The binder covers a largely helical surface of a peptidylprolyl isomerase from Pseudomonadota, where aromatic and aliphatic side chains lie among polar loops and charged residues. It is a minibinder of 77 residues and meets this surface mainly with its N-terminal loop and its third and fourth helices. All structures here are modelled, and every effect on binding is predicted from those models rather than measured.

Target sequence: MTEKNWEKGLDVFDAVYGPGASEMVKPFKDSPFNQEIVGNQFANLWGNEAFTIREKRLMVLGATAMLGRQDLVEIQMTGALVNGEFTDEQLEQIPLFMLFYAGAGNCTALFRGIEAARARVAAMKKAD

Starting binder: SFYTPEDKREAKAIFKEVLAEYERTGSTDALRRALGRPLSGNVFMKLMFFANALEESKDKAKVFRKAREFLEELLDR

Predicted starting complex, target first:
């Protein structure tokens, strides 16, 4: 079993979601569930280099598209936009490609989540 | 900045609501209710970590102190 690593997990968390994302997480280290999320899921799985963050993002987007949750899509796409992971053409193609597999309702949530993330990144830049 | 001014206001309001109920009644149900409401995804995700720590703690006052320190020091900027 791979050892958990909280500090690495925080660094990977910021790499996945954007600089400063882990700030609200740091105070809550003394939680077994948070240790699994940050110290293992992020440190050891998101932090593994067999796939890039972008490649793992696409896998997660595929899974979250099936949930029909715009809010979960927005979280992922905010990180993707901050990191510059996709071109405008690729952003347009993501919901189109997924349409056949996830269905129109779920892909509407995917499209709306991408648009919400664009708005959020613009707001983040204005706040700075 | 990862957190917008709106994120900061929303997080502070939820923290105050949760703390006030806890101090009055000993209950943390306000946090569960807050997580069930429409929130921005970033605020929702981050409050989950607070909620996990709070639910798992044998010393909830300590968890609230950590959360207050964070909010007063970081989110007031």
């Amino acid at each position: 079993m791979t050892e958990k690593n909280w500090e690495k997990g925080l660094d990977v968390f910021d790499a996945v979601y954007g600089p400063g994302a882990s700030e609200m997480v740091k105070p809550f280290k003394d939680s077994p569930f948070n240790q699994e999320i940050v110290g293992n899921q992020f440190a050891n799985l998101w932090g593994n280099e067999a796939f890039t963050i972008r490649e793992k993002r696409l896998m997660v987007l595929g899974a979250t598209a099936m949930l029909g949750r715009q809010d979960l899509v927005e979280i992922q796409m905010t990180g993707a936009l901050v990191n510059g992971e996709f071109t405008d053409e690729q952003l347009e193609q993501i919901p189109l490609f997924m349409l056949f597999y996830a269905g129109a309702g779920n892909c509407t949530a995917l499209f709306r989540g991408i648009e919400a993330a664009r708005a959020r990144v613009a707001a983040m830049k204005k706040a700075d | 900045s990862f957190y917008t001014p709106e994120d900061k206001r929303e997080a502070k309001a939820i923290f105050k609501e949760v703390l006030a109920e806890y101090e009055r009644t000993g209950s943390t149900d306000a946090l569960r209710r807050a997580l069930g409401r429409p929130l921005s995804g970033n605020v929702f995700m981050k409050l989950m970590f607070f909620a996990n720590a709070l639910e798992e703690s044998k010393d909830k006052a300590k968890v609230f102190r950590k959360a207050r320190e964070f909010l007063e020091e970081l989110l007031d900027r």

Each variant mutates the working design, the best binder so far, and replaces it only if predicted to be better.

Do Y3F, T4I and D7E together raise, lower or preserve binding?

They raise predicted binding, and all three are carried forward. Binder Phe3 gives up tyrosine's hydrogen bond to the backbone of target Ala21 but stays against target Met24. Binder Ile4 rests on target Ala123 and Met124, nonpolar neighbours that may suit it better than threonine. Binder Glu7 keeps the salt bridge to target Arg120, though it approaches the like charge of target Glu74. No single mutation can be credited.

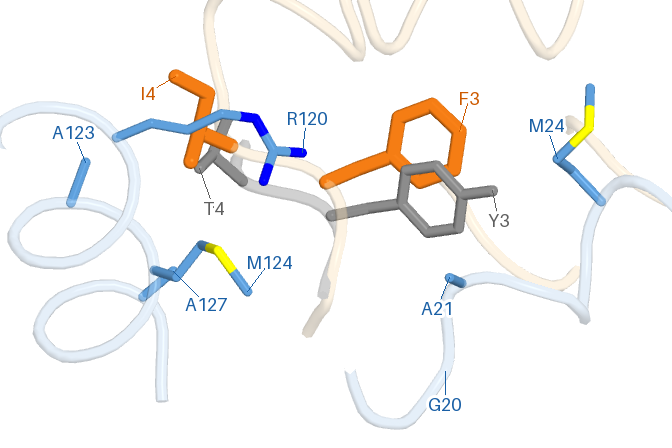
T4I and Y3F near target Ala21, Met24, Ala123 and Met124, with old side chains gray, new ones orange and target residues blue. The close-ups each come from a single predicted structure, whose polar contacts are dashed; only those that persist from model to model count as bonds in the text.

Would F3R, L39K and E56H make this a better or a worse binder?

A worse one, by prediction. Binder Arg3 leaves target Met24 and only grazes the target's C-terminus. Binder His56 remains against target Pro32 but loses glutamate's hydrogen bonds to target Ser31 and the Phe33 backbone. Either loss could matter, while binder position 39 stays peripheral.

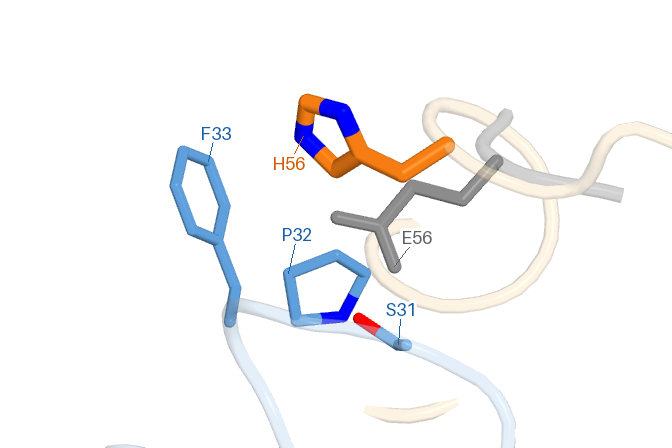
E56H beside target Ser31, Pro32 and Phe33.

Were the binder to carry I4V, E7D, L39F and M45G, how would it fare?

Likely worse than the working design. Binder Val4 and Asp7 keep the packing and salt bridge of their predecessors, and binder Phe39 hardly reaches the target. The probable cost is M45G, which strips away a side chain lying against the target's hydrophobic Phe13, Tyr17 and Ile75 and may also loosen the third helix.

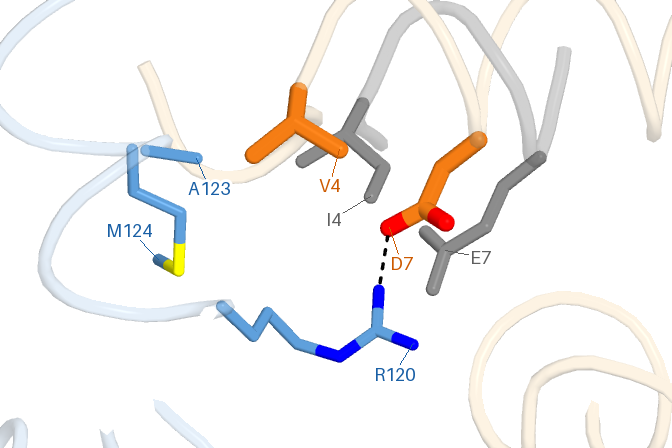
I4V and E7D with target Arg120, Ala123 and Met124.

Would you expect F44R and N52D to destabilise the complex?

Yes, it is likely destabilised. Binder Arg44 trades nonpolar contact with target Leu72 for a salt bridge to target Asp71, close to the positive charge of target Arg69. Binder Asp52 still touches target Phe33 but loses asparagine's hydrogen bond to target Asn34. The new salt bridge apparently fails to compensate.

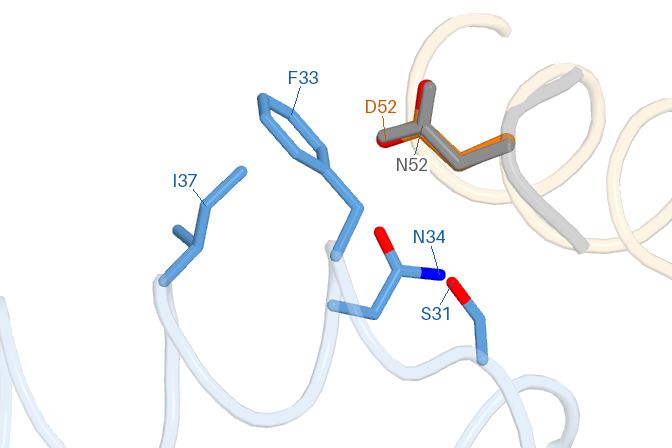
N52D among target Ser31, Phe33, Asn34 and Ile37.

Is binding raised, lowered or preserved by E56F, V63R, A67Y and F70L?

It is lowered in the model. Binder Phe56 cannot accept the hydrogen bonds from target Ser31 and Phe33, and binder Leu70 keeps target Pro27 while losing Glu23 and Met24. Binder position 63 shifts from target Phe28 to Asp30, and binder Tyr67 stays on target Phe28. The losses at 56 and 70 are plausible causes.

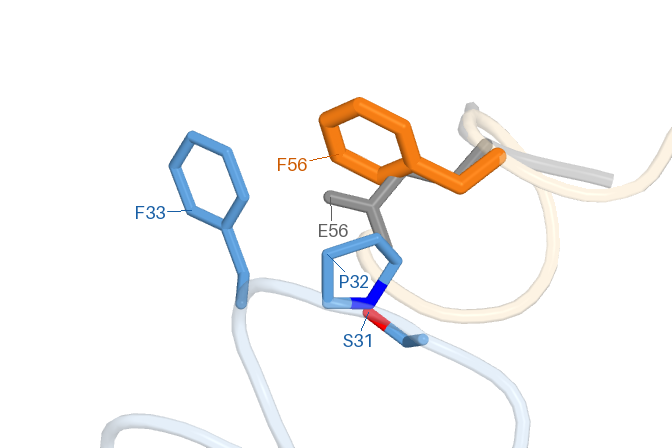
E56F next to target Ser31, Pro32 and Phe33.

Do F2M, G41K and E56V yield a better or a worse binder?

A far worse one is predicted, with no reliable placement on the target. Binder Phe2 had nestled among target Tyr17, Gly20, Ala21, Ile75, Arg120 and Met124. Losing that ring and the hydrogen bonds of binder Glu56 may be responsible, as may lysine's bulk where binder Gly41 skimmed the target.

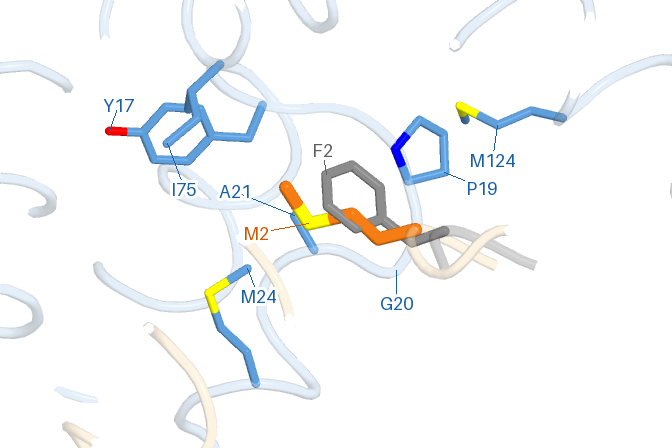
F2M with target Tyr17, Ala21, Met24, Ile75 and Met124.

How would a variant with N42S and E56D compare with the working design?

Likely on par, so neither mutation is kept. Binder Asp56 reproduces glutamate's hydrogen bonds to target Ser31 and the Phe33 backbone, suggesting that either length of acid can serve. Binder Ser42 exchanges packing against target Ile75 and Arg120 for a hydrogen bond to that arginine.

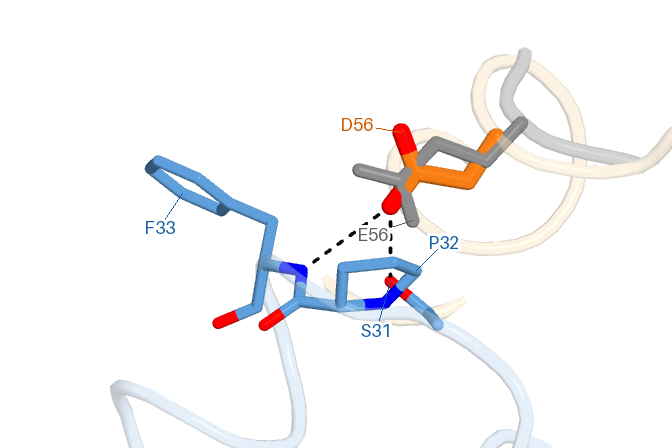
E56D at target Ser31, Pro32 and Phe33.

Should F2I, F49Q and E56L be expected to destabilise the complex?

Yes, and likely severely, since the model finds no dependable bound arrangement. Binder Phe49 had sat among target Phe13, Val25, Asn34, Ile37 and Val38, a mostly hydrophobic pocket that probably suits glutamine poorly. The binder also loses its ring at 2 and its acid at 56, so the damage cannot be apportioned.

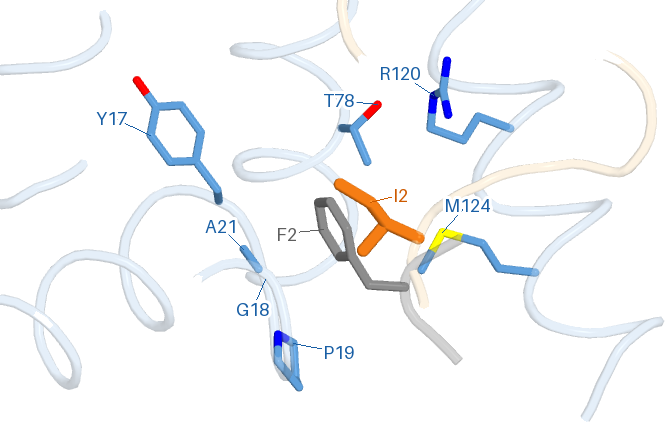
F2I near target Tyr17, Ala21, Arg120 and Met124.

Will A53N and A67W strengthen, weaken or preserve binding?

They are predicted to weaken it. Both larger side chains still touch target Phe28, and binder Asn53 adds contact with target Ser31 and a hydrogen bond to the target's Asp30 backbone. These contacts do not explain the decline, although crowding where alanines had fitted is possible.

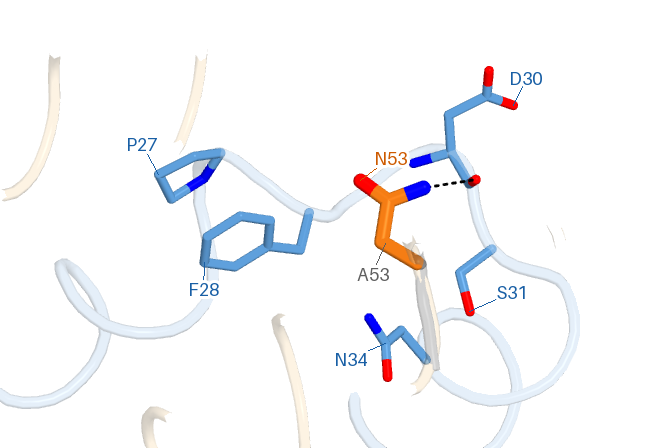
A53N beside target Phe28, Asp30 and Ser31.

Is the binder better or worse with F2M, L39F and E56D?

Far worse, as computed. Binder Met2 keeps the backbone hydrogen bond to target Arg120 but no longer reaches target Tyr17, Gly20 or Ile75, and binder Phe3 slips off target Met24. Binder Phe39 makes no lasting contact, and binder Asp56 here misses the target's Phe33 backbone. Because E56D is tolerated alongside N42S, suspicion falls mainly on F2M.

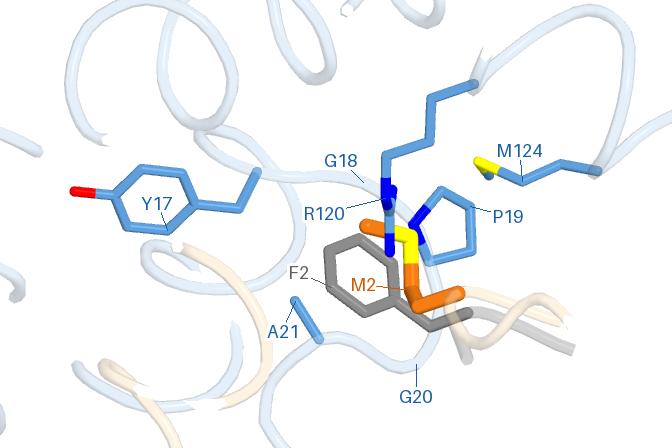
F2M against target Tyr17, Gly20, Ala21, Arg120 and Met124.

If the binder carried E7V, F49M, F70Y and L74V, how would it do?

Likely far worse, and its position on the target becomes uncertain. Binder Val7 cannot form the salt bridge to target Arg120, and a flexible methionine at binder position 49 may fill the pocket by target Phe13 less well than a ring. The effects of F70Y and L74V cannot be separated from these.

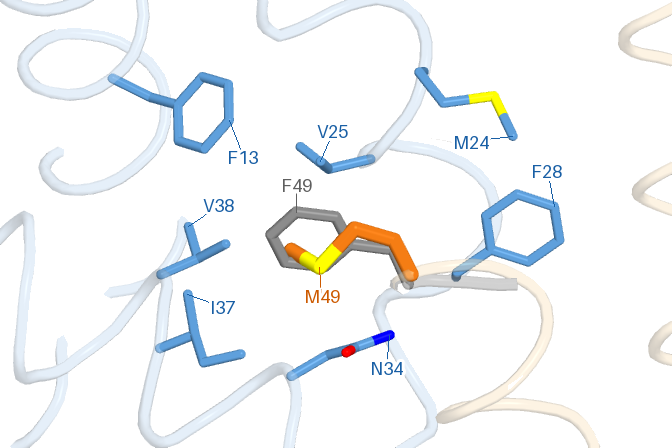
F49M among target Phe13, Val25, Asn34, Ile37 and Val38.

Would A53G and E56P make the complex less stable?

Yes, it is likely less stable. Binder Gly53 loses alanine's contact with target Phe28, and binder Pro56 gives up the hydrogen bonds to target Ser31 and Phe33. Glycine and proline also tend to disrupt helices, which may add to the cost.

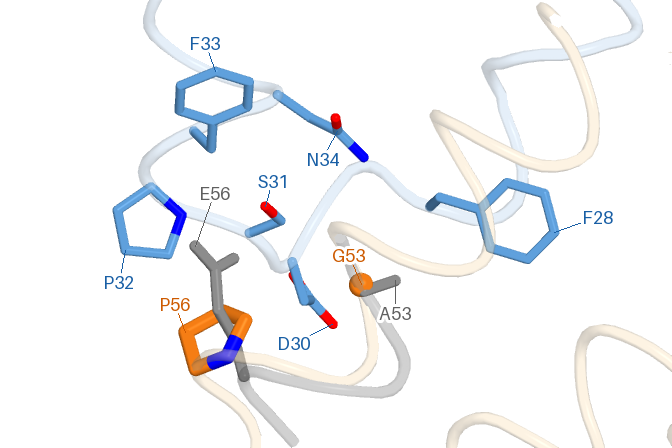
E56P and A53G with target Phe28, Ser31, Pro32 and Phe33.

Do N42Y and V63P raise binding, lower it or leave it unchanged?

They greatly raise predicted binding, and both join the working design. Binder Tyr42 keeps asparagine's contacts with target Ile75 and Arg120, extends to target Met24 and Thr78, and hydrogen-bonds to the target's Ile75 backbone. Binder Pro63 only brushes target Phe28, where valine had packed. Tyrosine's reach is the more visible explanation, but neither mutation is tested alone.

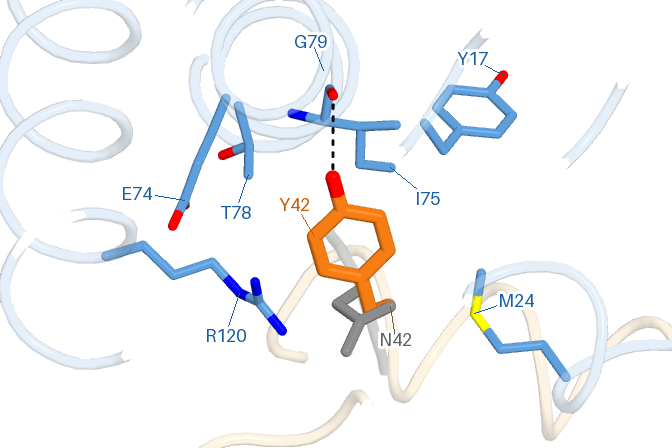
N42Y near target Met24, Ile75, Thr78 and Arg120.

Would Y42A, K46L, E56D and L74H turn this into a better or a worse binder?

A better one in the model, and all four are carried forward. Binder Leu46 drops lysine's hydrogen bond to the target's Glu23 backbone and its contact with target Phe28, leaving a nonpolar side chain on target Met24. Binder His74 newly touches target Glu23, and binder Asp56 retains glutamate's hydrogen bonds. Binder Ala42 surrenders nearly all of tyrosine's contacts, but binder Phe2 gains packing on target Ile75 and Arg120, perhaps compensating. A large residue at 42 thus seems dispensable in this combination.

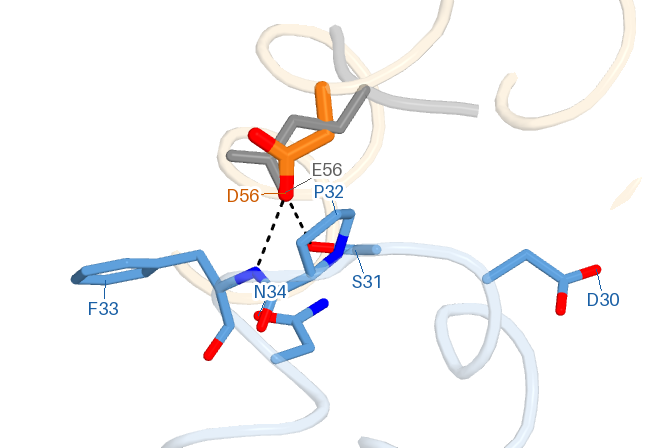
E56D alongside target Ser31, Pro32 and Phe33.

Were R9A and M45L introduced, how would the binder fare?

Likely on par with the working design, which stays as it is. Binder Leu45 touches target Tyr17, Met24 and Ile75 just as methionine does, suggesting that either hydrophobic side chain fits. Binder position 9 has no lasting target contact before or after.

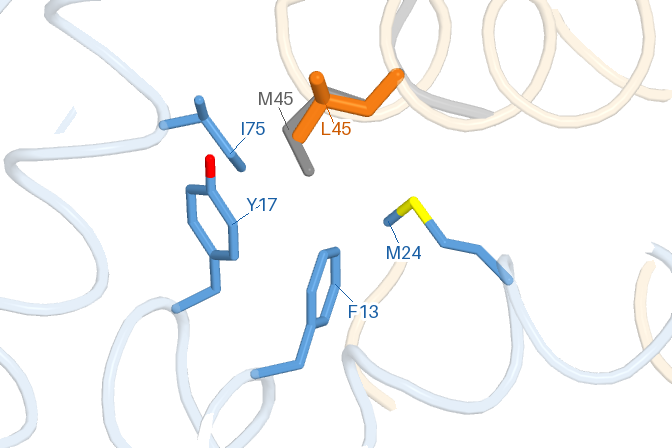
M45L with target Phe13, Tyr17, Met24 and Ile75.

Do you expect A13S and F15L to destabilise the complex?

No, its stability likely stays about the same, and they are not adopted. Both lie in the binder's first helix, at positions where neither old nor new side chains engage the target.

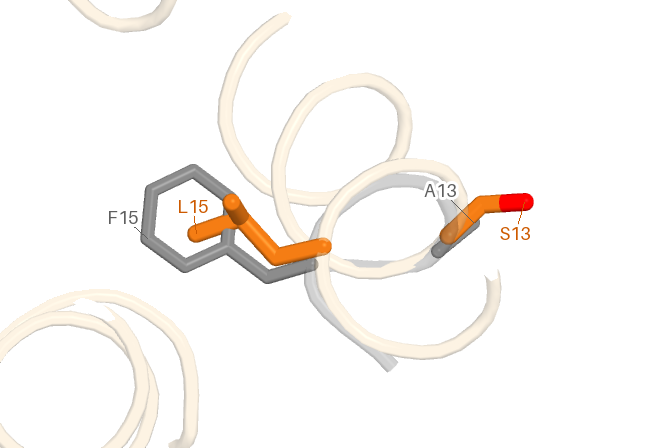
A13S and F15L, with no target residue near enough to be drawn.

Would S1L, P63D and F70L raise, lower or preserve binding?

They lower predicted binding sharply. Binder Leu70 keeps target Pro27 but loses target Met24, as in the earlier variant with F70L. Binder Leu1 remains marginal, and binder Asp63 has no lasting contact. Packing of binder Asp56 on target Ser31 and of binder Lys62 on target Asp30 also disappears, so the cause may extend beyond the missing ring.

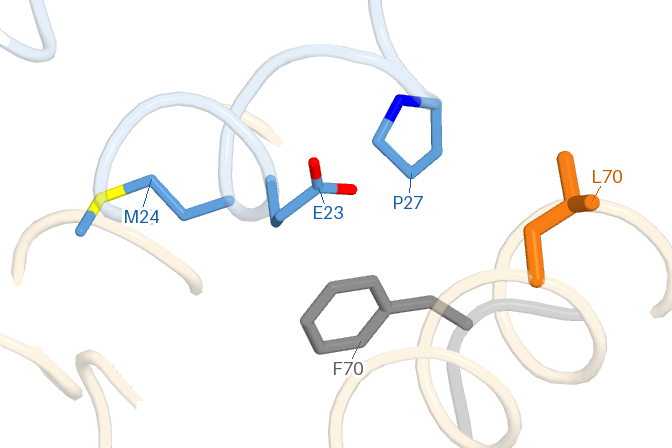
F70L beside target Glu23, Met24 and Pro27.

The best design overall carries Y3F, T4I, D7E, N42A, K46L, E56D, V63P and L74H. It is predicted to bind far better than the starting binder, with a confidently modelled interface.

Its sequence: SFFIPEEKREAKAIFKEVLAEYERTGSTDALRRALGRPLSGAVFMLLMFFANALEDSKDKAKPFRKAREFLEEHLDR

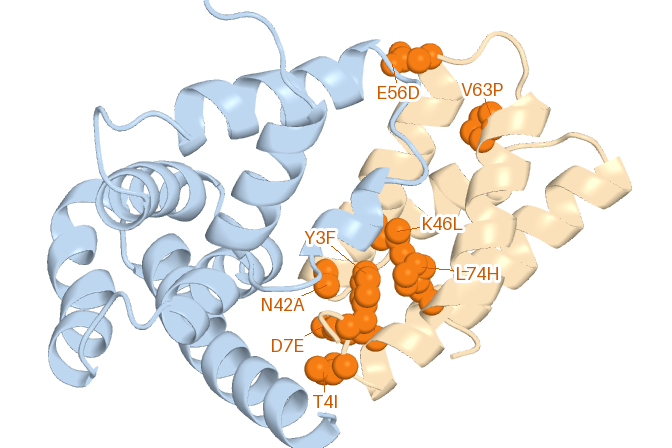
The whole final complex, with the target pale blue, the binder pale orange and side chains that differ from the start as orange spheres.

What, then, does this target want from a binder?

The predictions favour phenylalanine at binder positions 2, 49 and 70: the first by target Tyr17 and Ile75, the second in the pocket around target Phe13 and Ile37, and the third across target Met24 and Pro27. Every variant replacing one of them fares worse, though always with other mutations present. Around these rings, the favoured designs have nonpolar side chains at binder positions 3, 4, 44 and 46, methionine or leucine at 45, and small alanines at 53 and 67 against target Phe28.

Among polar contacts, the predictions favour an acid at binder position 7 facing target Arg120, asparagine at 52 for target Asn34, and aspartate or glutamate at 56 for target Ser31 and the Phe33 backbone. Binder position 42 accommodates several sizes, depending on the accompanying mutations. The predictions argue against removing the rings or the acid at 56, putting charges in place of hydrophobic contacts, enlarging the alanines, and placing glycine or proline at contact positions in the third helix.